How do you grip a patch of protein made of exposed loops and the edges of helices, where charged side chains lie among backbone groups that water already satisfies? That was the problem facing a nanobody at a site near the N-terminus of dihydrofolate reductase from Thiomicrospira. Every structure and binding outcome here was computed, with no affinity measurement behind it.

The target: MKLEQAIVITGAGQRIGLALAQHLLAQGDYPLVFTYRTRKPGVEALLDAGAVGFQVDFNQADAVASLMSRLTEQVGSMRALIHNASLWWPDSEPNALQKQFDVHVRAPYELNQACLPLLQACDGPNKDIISISDARVVQGHPAKIAYMATKAALENMTLSFAQAFAPAVKVNAIAPALLTFHPQDSAEYRQARFDRLLLPMEPGAEVLCQAVDYLLDSPYTTGTIMSLDGGSRLVGQRLDSNK

The starting nanobody: QVQLVESGGGLVQAGGSLRLSCAASGRTESLKGMGWFRQAPGKEREIVGAIRFKKGRTYYADSVRGRVTISRDYAQNTVYLQMNSLKPEDTAVYYCAAAEKFRYFLSSRGLDEFYWGQGTQVTVSS

Here is the predicted structure of the unmutated complex.
């Protein structure tokens, strides 16, 4: 029998994607399918825990078609599609815009359309597409021009697909800020980051997992870009209260 | 440490209905769902459907979709399979199953992840 009601997560071999995949797998409610580009220790951990993994490079023109051929052999219905695969290239790198467009825009666009029949085949009223964006999209960033542009496109596609796939599929995005520090980050750097938050803390990947749980469970949330940024985008609007 | 006892099988005419019951006892606190499999003579055991203990959401195999309903009595730790519009091809031994992870009902991976009942015969005559 094929996997039924699978949750498919792209780019789950490390960092936030791995933490989310492990969270969902530990709940034990749905089969987990994930993609990875590079076979890192996190990929092995997911495979050992019973997840199904596919190696995919979304910079390849036929990546989605190739993935769908393999996916439909093993998956009969899909509970959720989570676009977590992400790529950052500096604006100085050749083809930075195209490479990030392939991962953040083209692949989610093609996957949403190709996976719609699998989402529709899933029992129950709630099926979900969830995209992981970036909290800074609303502000932009002078050193991440191509990156922010492609994440903005992903957020707009979230709105368009929410309308197009209603009421069968809910379509939302989560826009996190920095969730975890590197161990090498200095106390001065950490404090500078805290100073730019309304909720000064290092929240960890758990806040992303909580947001995904909410979106999966909610029957009434679609077309939203959910900020997970500790209020950071509002700190400038909270100007000096002095006269 | 989980015991499952099925009841309600029997002989029924095509187009008829039957309700199977499965009572769970023992250390049931870790269970995340219960469901039904069936095995016709000479065939492999196949999923009929399952119910999640969280929120009561169900899954049904395509071969029975629209004709069966699975429900749960939380007070008695009992799961029911209501079968309607029965066909001769529904003739099988029906097994109750319980699992500590619901996803085991949603794949063809190892049947050894389940606690099993002894089975109850359902025979549908034409």
């Amino acid at each position: 029998m094929k996997l039924e009601q699978a949750i498919v997560i792209t780019g789950a071999g490390q960092r936030i994607g791995l933490a989310l995949a492990q969270h969902l797998l530990a709940q034990g409610d749905y089969p987990l399918v994930f993609t990875y580009r590079t076979r890192k220790p996190g990929v092995e951990a997911l495979l050992d825990a019973g997840a199904v993994g596919f190696q995919v490079d979304f910079n390849q023109a036929d990546a989605v078609a190739s993935l769908m051929s393999r996916l439909t052999e093993q998956v009969g219905s899909m509970r959720a599609l989570i676009h977590n695969a992400s790529l950052w290239w500096p604006d100085s790198e050749p083809n930075a815009l195209q490479k990030q467009f392939d991962v953040h825009v083209r692949a989610p666009y093609e996957l949403n359309q190709a996976c719609l029949p699998l989402l529709q085949a899933c029992d129950g009223p709630n099926k979900d597409i969830i995209s992981i964006s970036d909290a800074r999209v609303v502000q932009g960033h002078p050193a991440k021009i191509a990156y922010m542009a492609t994440k903005a496109a992903l957020e707009n596609m979230t709105l368009s697909f929410a309308q197009a796939f209603a009421p069968a599929v809910k379509v939302n995005a989560i826009a996190p800020a920095l969730l975890t520090f590197h161990p090498q980050d200095s106390a001065e750097y950490r404090q500078a980051r805290f100073d730019r938050l309304l909720l000064p803390m290092e929240p960890g990947a758990e806040v992303l997992c909580q947001a995904v749980d909410y979106l999966l469970d909610s029957p009434y949330t679609t077309g939203t870009i959910m900020s997970l940024d500790g209020g950071s985008r509002l700190v400038g609007q909270r100007l000096d209260s002095n006269k | 440490q989980v015991q499952l006892v099925e009841s309600g099988g029997g002989l029924v005419q095509a187009g008829g209905s039957l309700r199977l019951s499965c009572a769970a006892s023992g250390r049931t606190e870790s269970l995340k769902g219960m469901g039904w499999f069936r095995q016709a003579p000479g065939k492999e055991r196949e999923i009929v459907g399952a119910i999640r203990f969280k929120k009561g959401r169900t899954y049904y195999a395509d071969s029975v979709r629209g004709r069966v309903t699975i429900s749960r009595d939380y007070a008695q730790n009992t799961v029911y399979l209501q079968m309607n519009s029965l066909k001769p091809e529904d003739t099988a031994v029906y097994y109750c199953a319980a699992a500590e992870k619901f996803r085991y009902f949603l794949s063809s991976r190892g049947l050894d992840e389940f606690y099993w009942g002894q089975g109850t015969q359902v025979t549908v005559s034409s």

Numbering runs sequentially along each chain, without an antibody scheme. At the outset, the binder's CDR3 made backbone-to-backbone hydrogen bonds from F102 and R103 to target G28, and from L106 to target E4. In CDR2, R52 reached target Q5, D29 and Y30, while framework R65 formed a salt bridge with target D123. Each candidate was built on the current lead, initially this design, and all mutations were in the binder.

## Candidate 1: R57N+F105I

Of the two, the current lead and R57N+F105I, the better predicted binder was the lead, by far. CDR2's R57 had sat near the like charge of target R79, and CDR3's F105 had grazed target M1. Removing a repulsion sounds helpful, but the variant had no reliable placement, and neither mutation could be blamed alone.

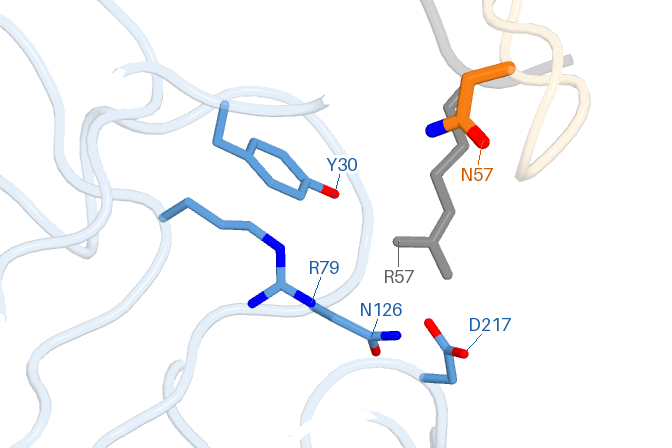
R57N with target Y30, R79, N126 and D217; close-ups show the old side chain gray, the new one orange and target residues blue. The close-ups each come from a single predicted structure, whose polar contacts are dashed; only those that persist from model to model count as bonds in the text.

## Candidate 2: Y59V

Once Y59V was made, the modelled interaction was undermined. This CDR2 tyrosine had rested against target E4, whereas valine only brushed target Q5 and D123. The shorter side chain probably lacked the reach, and a new salt bridge from binder R52 to target D29 did not compensate.

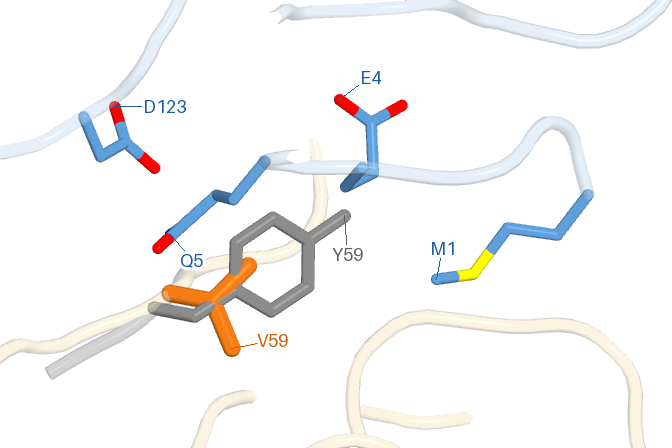
Y59V with target M1, E4, Q5 and D123.

## Candidate 3: S107R

The S107R variant was predicted to bind far more weakly than the current lead. In CDR3, serine had skimmed target M1 and L3, and arginine settled against L3. That added contact did not explain the loss, though the loop may prefer a small residue here.

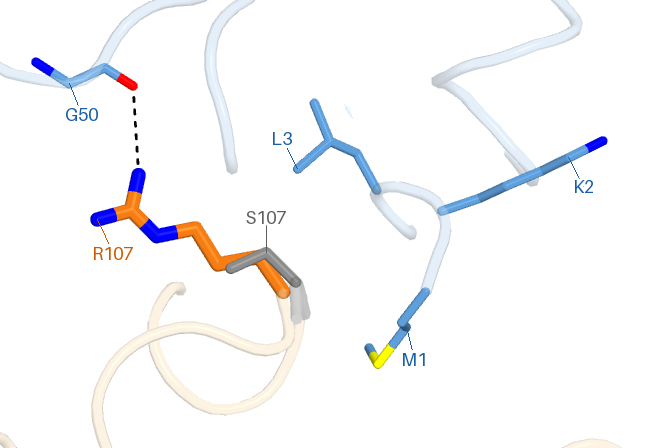
S107R with target M1, K2, L3 and G50.

## Candidate 4: T58I+S108Y

Between the current lead and T58I+S108Y, the prediction favored the lead. In CDR2, I58 gained a backbone hydrogen bond to target Q5, which binder R52 released as it formed a salt bridge with target D29. In CDR3, Y108 still touched target M1 but lost serine's hydrogen bond to its backbone. Either change could have been costly.

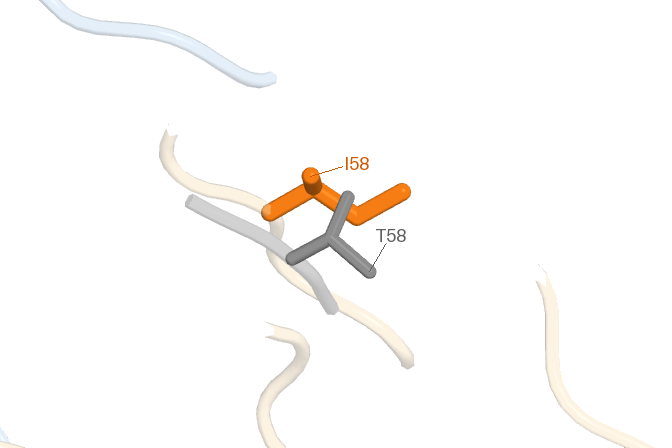
T58I, with no target residue near enough to draw.

## Candidate 5: L106M

With L106M in place, the computed interaction was severely undermined. This CDR3 leucine had nestled against target E4, Q5 and P31 while bonding to E4's backbone. Methionine is also hydrophobic, yet no dependable binding arrangement emerged, suggesting that leucine's branched shape mattered.

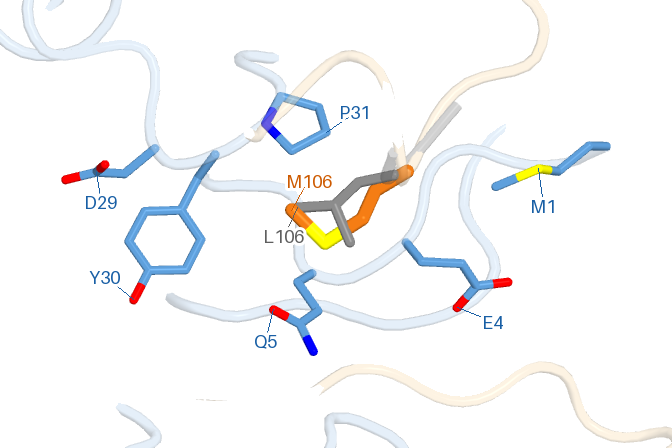
L106M with target residues including E4, Q5, Y30 and P31.

## Candidate 6: F102G

F102G gave a much weaker predicted binder than the current lead. F102 had hydrogen-bonded to target G28 through its backbone, which glycine could do in principle, but the variant could not be placed with confidence. Glycine's flexibility may have loosened CDR3.

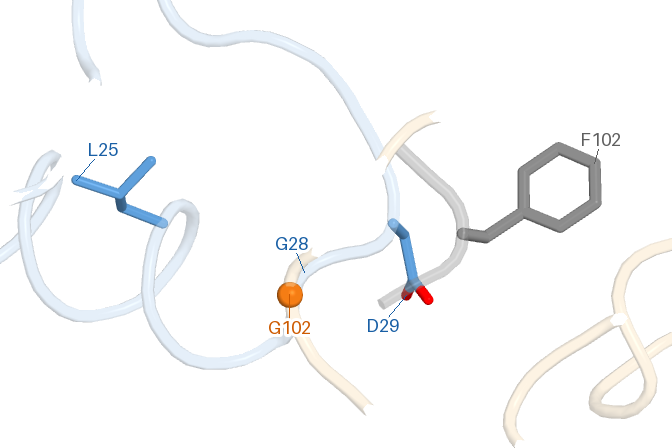
F102G laid onto the earlier design's pose, with target L25, G28 and D29.

## Candidate 7: R57S+S107F

Set against R57S+S107F, the current lead was easily the better modelled binder. S57 removed the charge near target R79 and held no lasting contact. F107 lay against target L3 and P31, and binder L106 added target Y30. Bulk at 107 was again a suspect, although this pair did not isolate it.

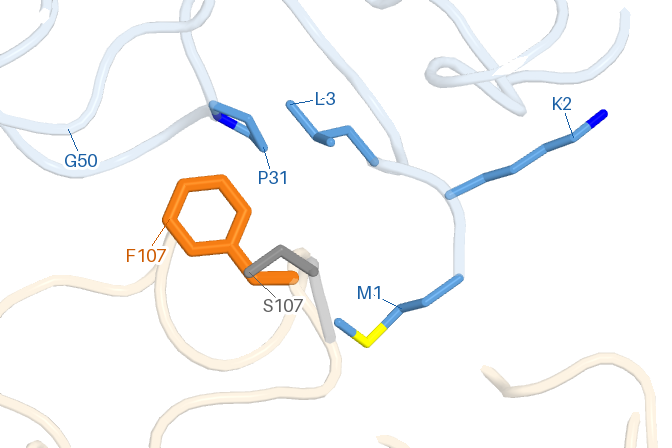
S107F with target M1, K2, L3, P31 and G50.

## Candidate 8: Y59N+F102L

Once Y59N+F102L was introduced, predicted binding fell sharply. Aromatic rings disappeared from CDR2, where Y59 had leaned on target E4, and from CDR3, where F102's backbone had met target G28. Without a trustworthy pose for the variant, their shares in the loss remained unclear.

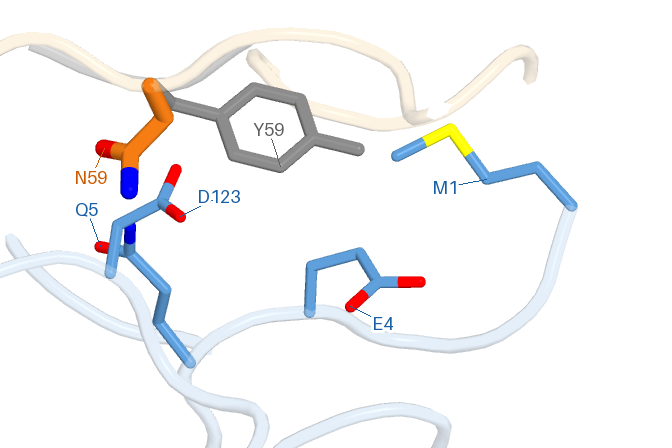
Y59N laid onto the earlier design's pose, with target M1, E4, Q5 and D123.

## Candidate 9: F102Y+R103Y+S107Q+S108T

The F102Y+R103Y+S107Q+S108T variant was computed to bind more weakly than the current lead. Both CDR3 tyrosines kept the backbone bonds to target G28 and added contact with D29, though R103's bond to target L25 disappeared. Q107 met target L3, and T108 preserved the bond to target M1. Touching more of the target was evidently not enough.

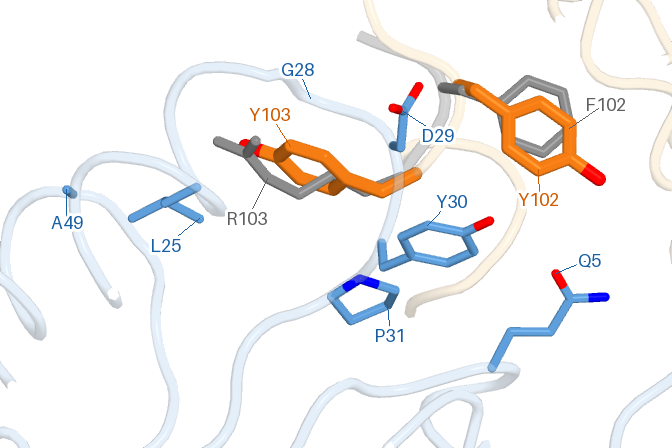
R103Y and F102Y with target residues including L25, G28, D29, Y30 and P31.

## Candidate 10: Y59E+L106Y

Of the current lead and Y59E+L106Y, the lead was expected to bind far better. No convincing pose emerged. Glutamate at 59 might have repelled target E4, where tyrosine had packed, and a ring at 106 might have fitted leucine's place poorly.

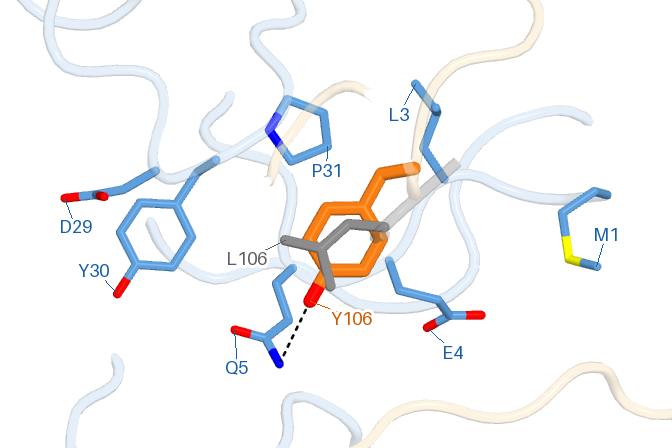
L106Y with target residues including E4, Q5, Y30 and P31.

## Candidate 11: S107N

Making S107N weakened the predicted interaction. Asparagine pressed against target L3, which serine had scarcely reached. The penalty was milder than with arginine, consistent with a preference for small size at this CDR3 position.

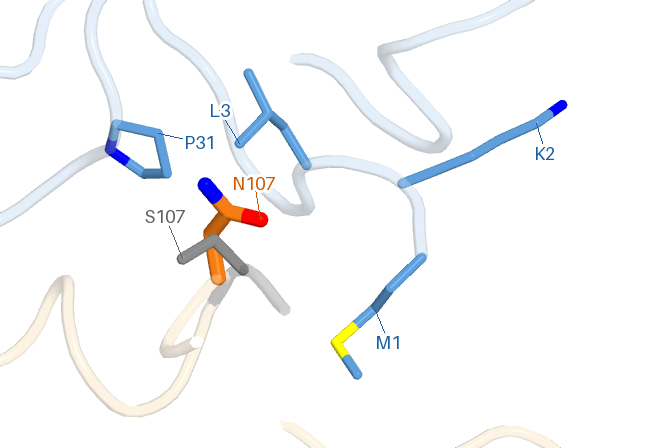
S107N with target M1, K2, L3 and P31.

## Candidate 12: R103A

The R103A variant was a stronger predicted binder and became the current lead. Alanine gave up arginine's hydrogen bond to the backbone of target L25, but kept the backbone bond to G28 and the packing against Y30 and P31. Meanwhile, binder R52 traded its bonds to target Q5 and the D29 backbone for a D29 salt bridge and a Y30 hydrogen bond. A methyl group apparently sufficed here in CDR3, perhaps sparing the cost of immobilizing a long, charged side chain.

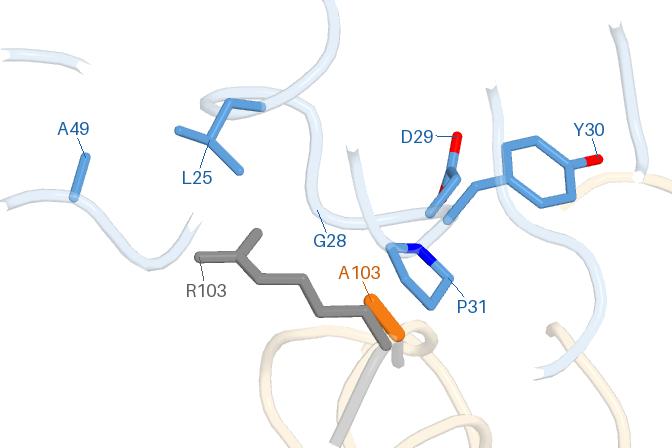
R103A with target residues including L25, G28, Y30 and P31.

## Candidate 13: R52L+F102T+L106Y+S107Q

Between R52L+F102T+L106Y+S107Q and the current lead, now carrying A103, the prediction strongly favored the lead. T102 and Y106 retained their backbone bonds, T102 also bonded to target D29, and Q107 met target L3. In CDR2, however, L52 lost arginine's hold on target D29 and Y30. That was a plausible cause, though entangled with the other mutations.

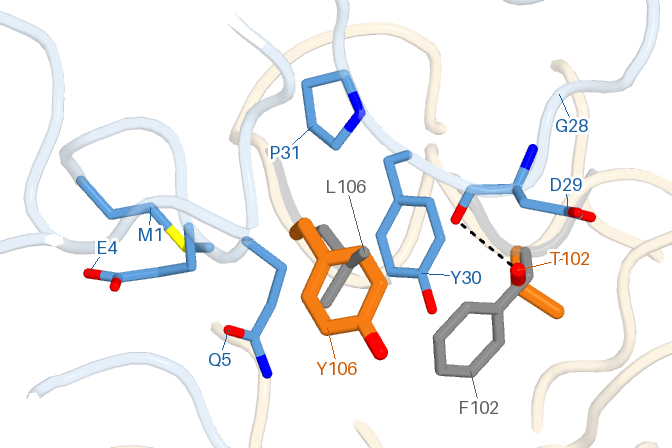
L106Y and F102T with target residues including E4, G28, D29 and P31.

## Candidate 14: R57G+L111Y

Once R57G+L111Y was made, the modelled interaction was strengthened, and both mutations joined the current lead. In the previous lead, R57 had hydrogen-bonded to target Q5, D123 and N126 and lain against Y30 and the positively charged R79. Glycine shed all of this, and binder R52 returned to target Q5 and the D29 backbone. Relief of repulsion may have helped, but CDR3 position 111, without persistent target contact before or after, could have acted indirectly.

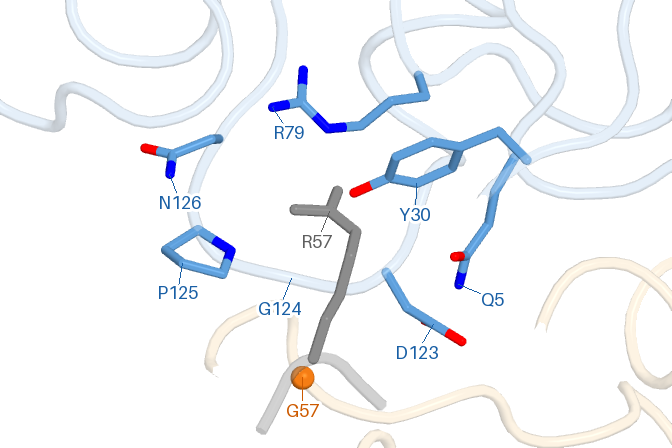
R57G with target residues including Q5, Y30, R79, D123 and N126.

## Candidate 15: F102P

The F102P variant was predicted to bind far more weakly than the current lead. Proline lacks an amide hydrogen and restricts the backbone, and the bond to target G28 vanished. The pose shifted: binder K32 found target Q27 and D29, while binder L106 lost its bond to target E4 and its contact with P31. The disturbance seemed to spread along CDR3.

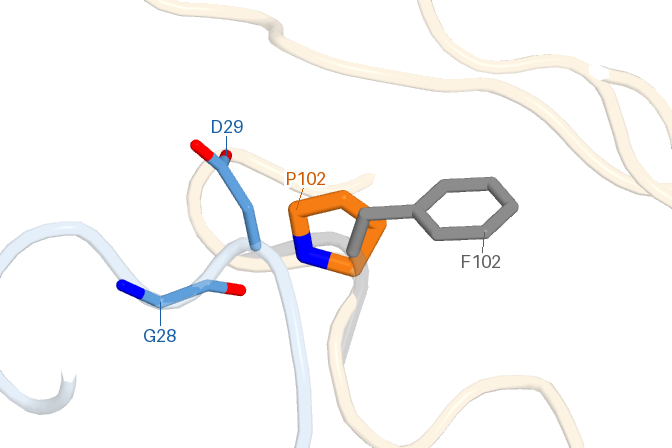
F102P with target G28 and D29.

## Candidate 16: K55D+F102P+S108G+F114L

Of the two, the current lead and K55D+F102P+S108G+F114L, the better predicted binder was the variant, and all its mutations were kept. In CDR3, P102 again gave up the bond to target G28, G108 lost the bond to target M1, and position 114 remained without stable contact. In CDR2, K55 had held no steady contact, and D55 only brushed target Y30.

This time, however, binder L106 kept its hold, binder K54 gained a salt bridge to target D29, and binder R52 exchanged its bond to the D29 backbone for one to target Y30. The companion mutations may have let the loop accommodate proline, but none could be credited individually.

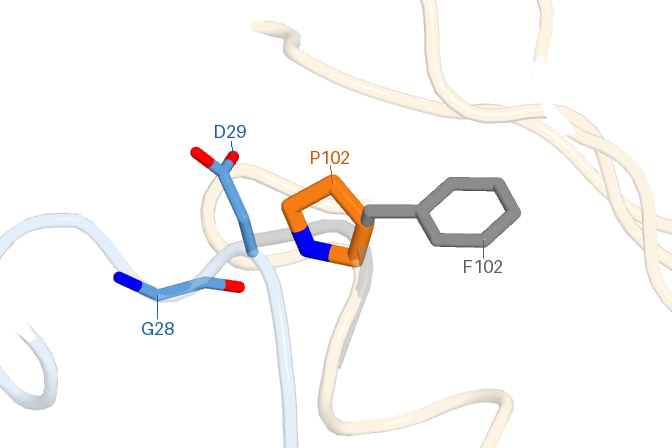
F102P in this combination, with target G28 and D29.

## The resulting complex

The best design overall came from candidate 16. It carried K55D+R57G+F102P+R103A+S108G+L111Y+F114L and was predicted to bind far better than the start, with a confidently modelled interface.

Its sequence: QVQLVESGGGLVQAGGSLRLSCAASGRTESLKGMGWFRQAPGKEREIVGAIRFKDGGTYYADSVRGRVTISRDYAQNTVYLQMNSLKPEDTAVYYCAAAEKPAYFLSGRGYDELYWGQGTQVTVSS

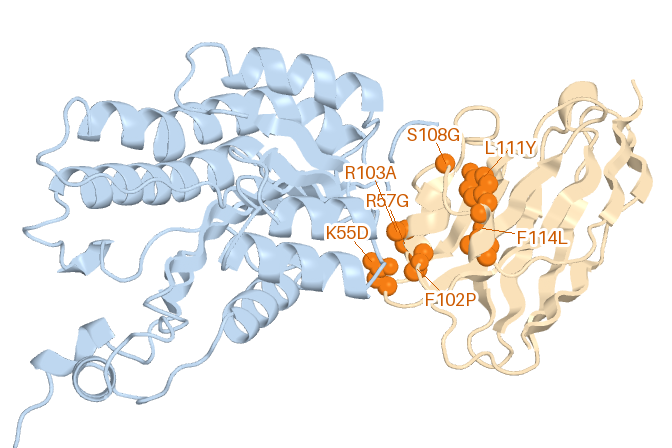
The whole final complex, with the target pale blue, the binder pale orange and side chains that differ from the start as orange spheres.

So what did this target want? In CDR3, the predictions favored backbone bonds to target G28 and E4, made by a small alanine at 103 and a branched leucine at 106, both resting on target P31. In CDR2, they favored a design with positive R52 and K54 around target D29, a backbone bond from T58 to target Q5, and aromatic Y59 against target M1 and E4. Binder I47, R65 and K101 also met the target, at M1, D123 and G28 respectively, but were never varied.

The predictions argued against enlarging binder S107, replacing L106 or shrinking Y59. Removing the charge at 57 and replacing F102 were favored only in particular combinations, so such changes are best judged together with their companion mutations.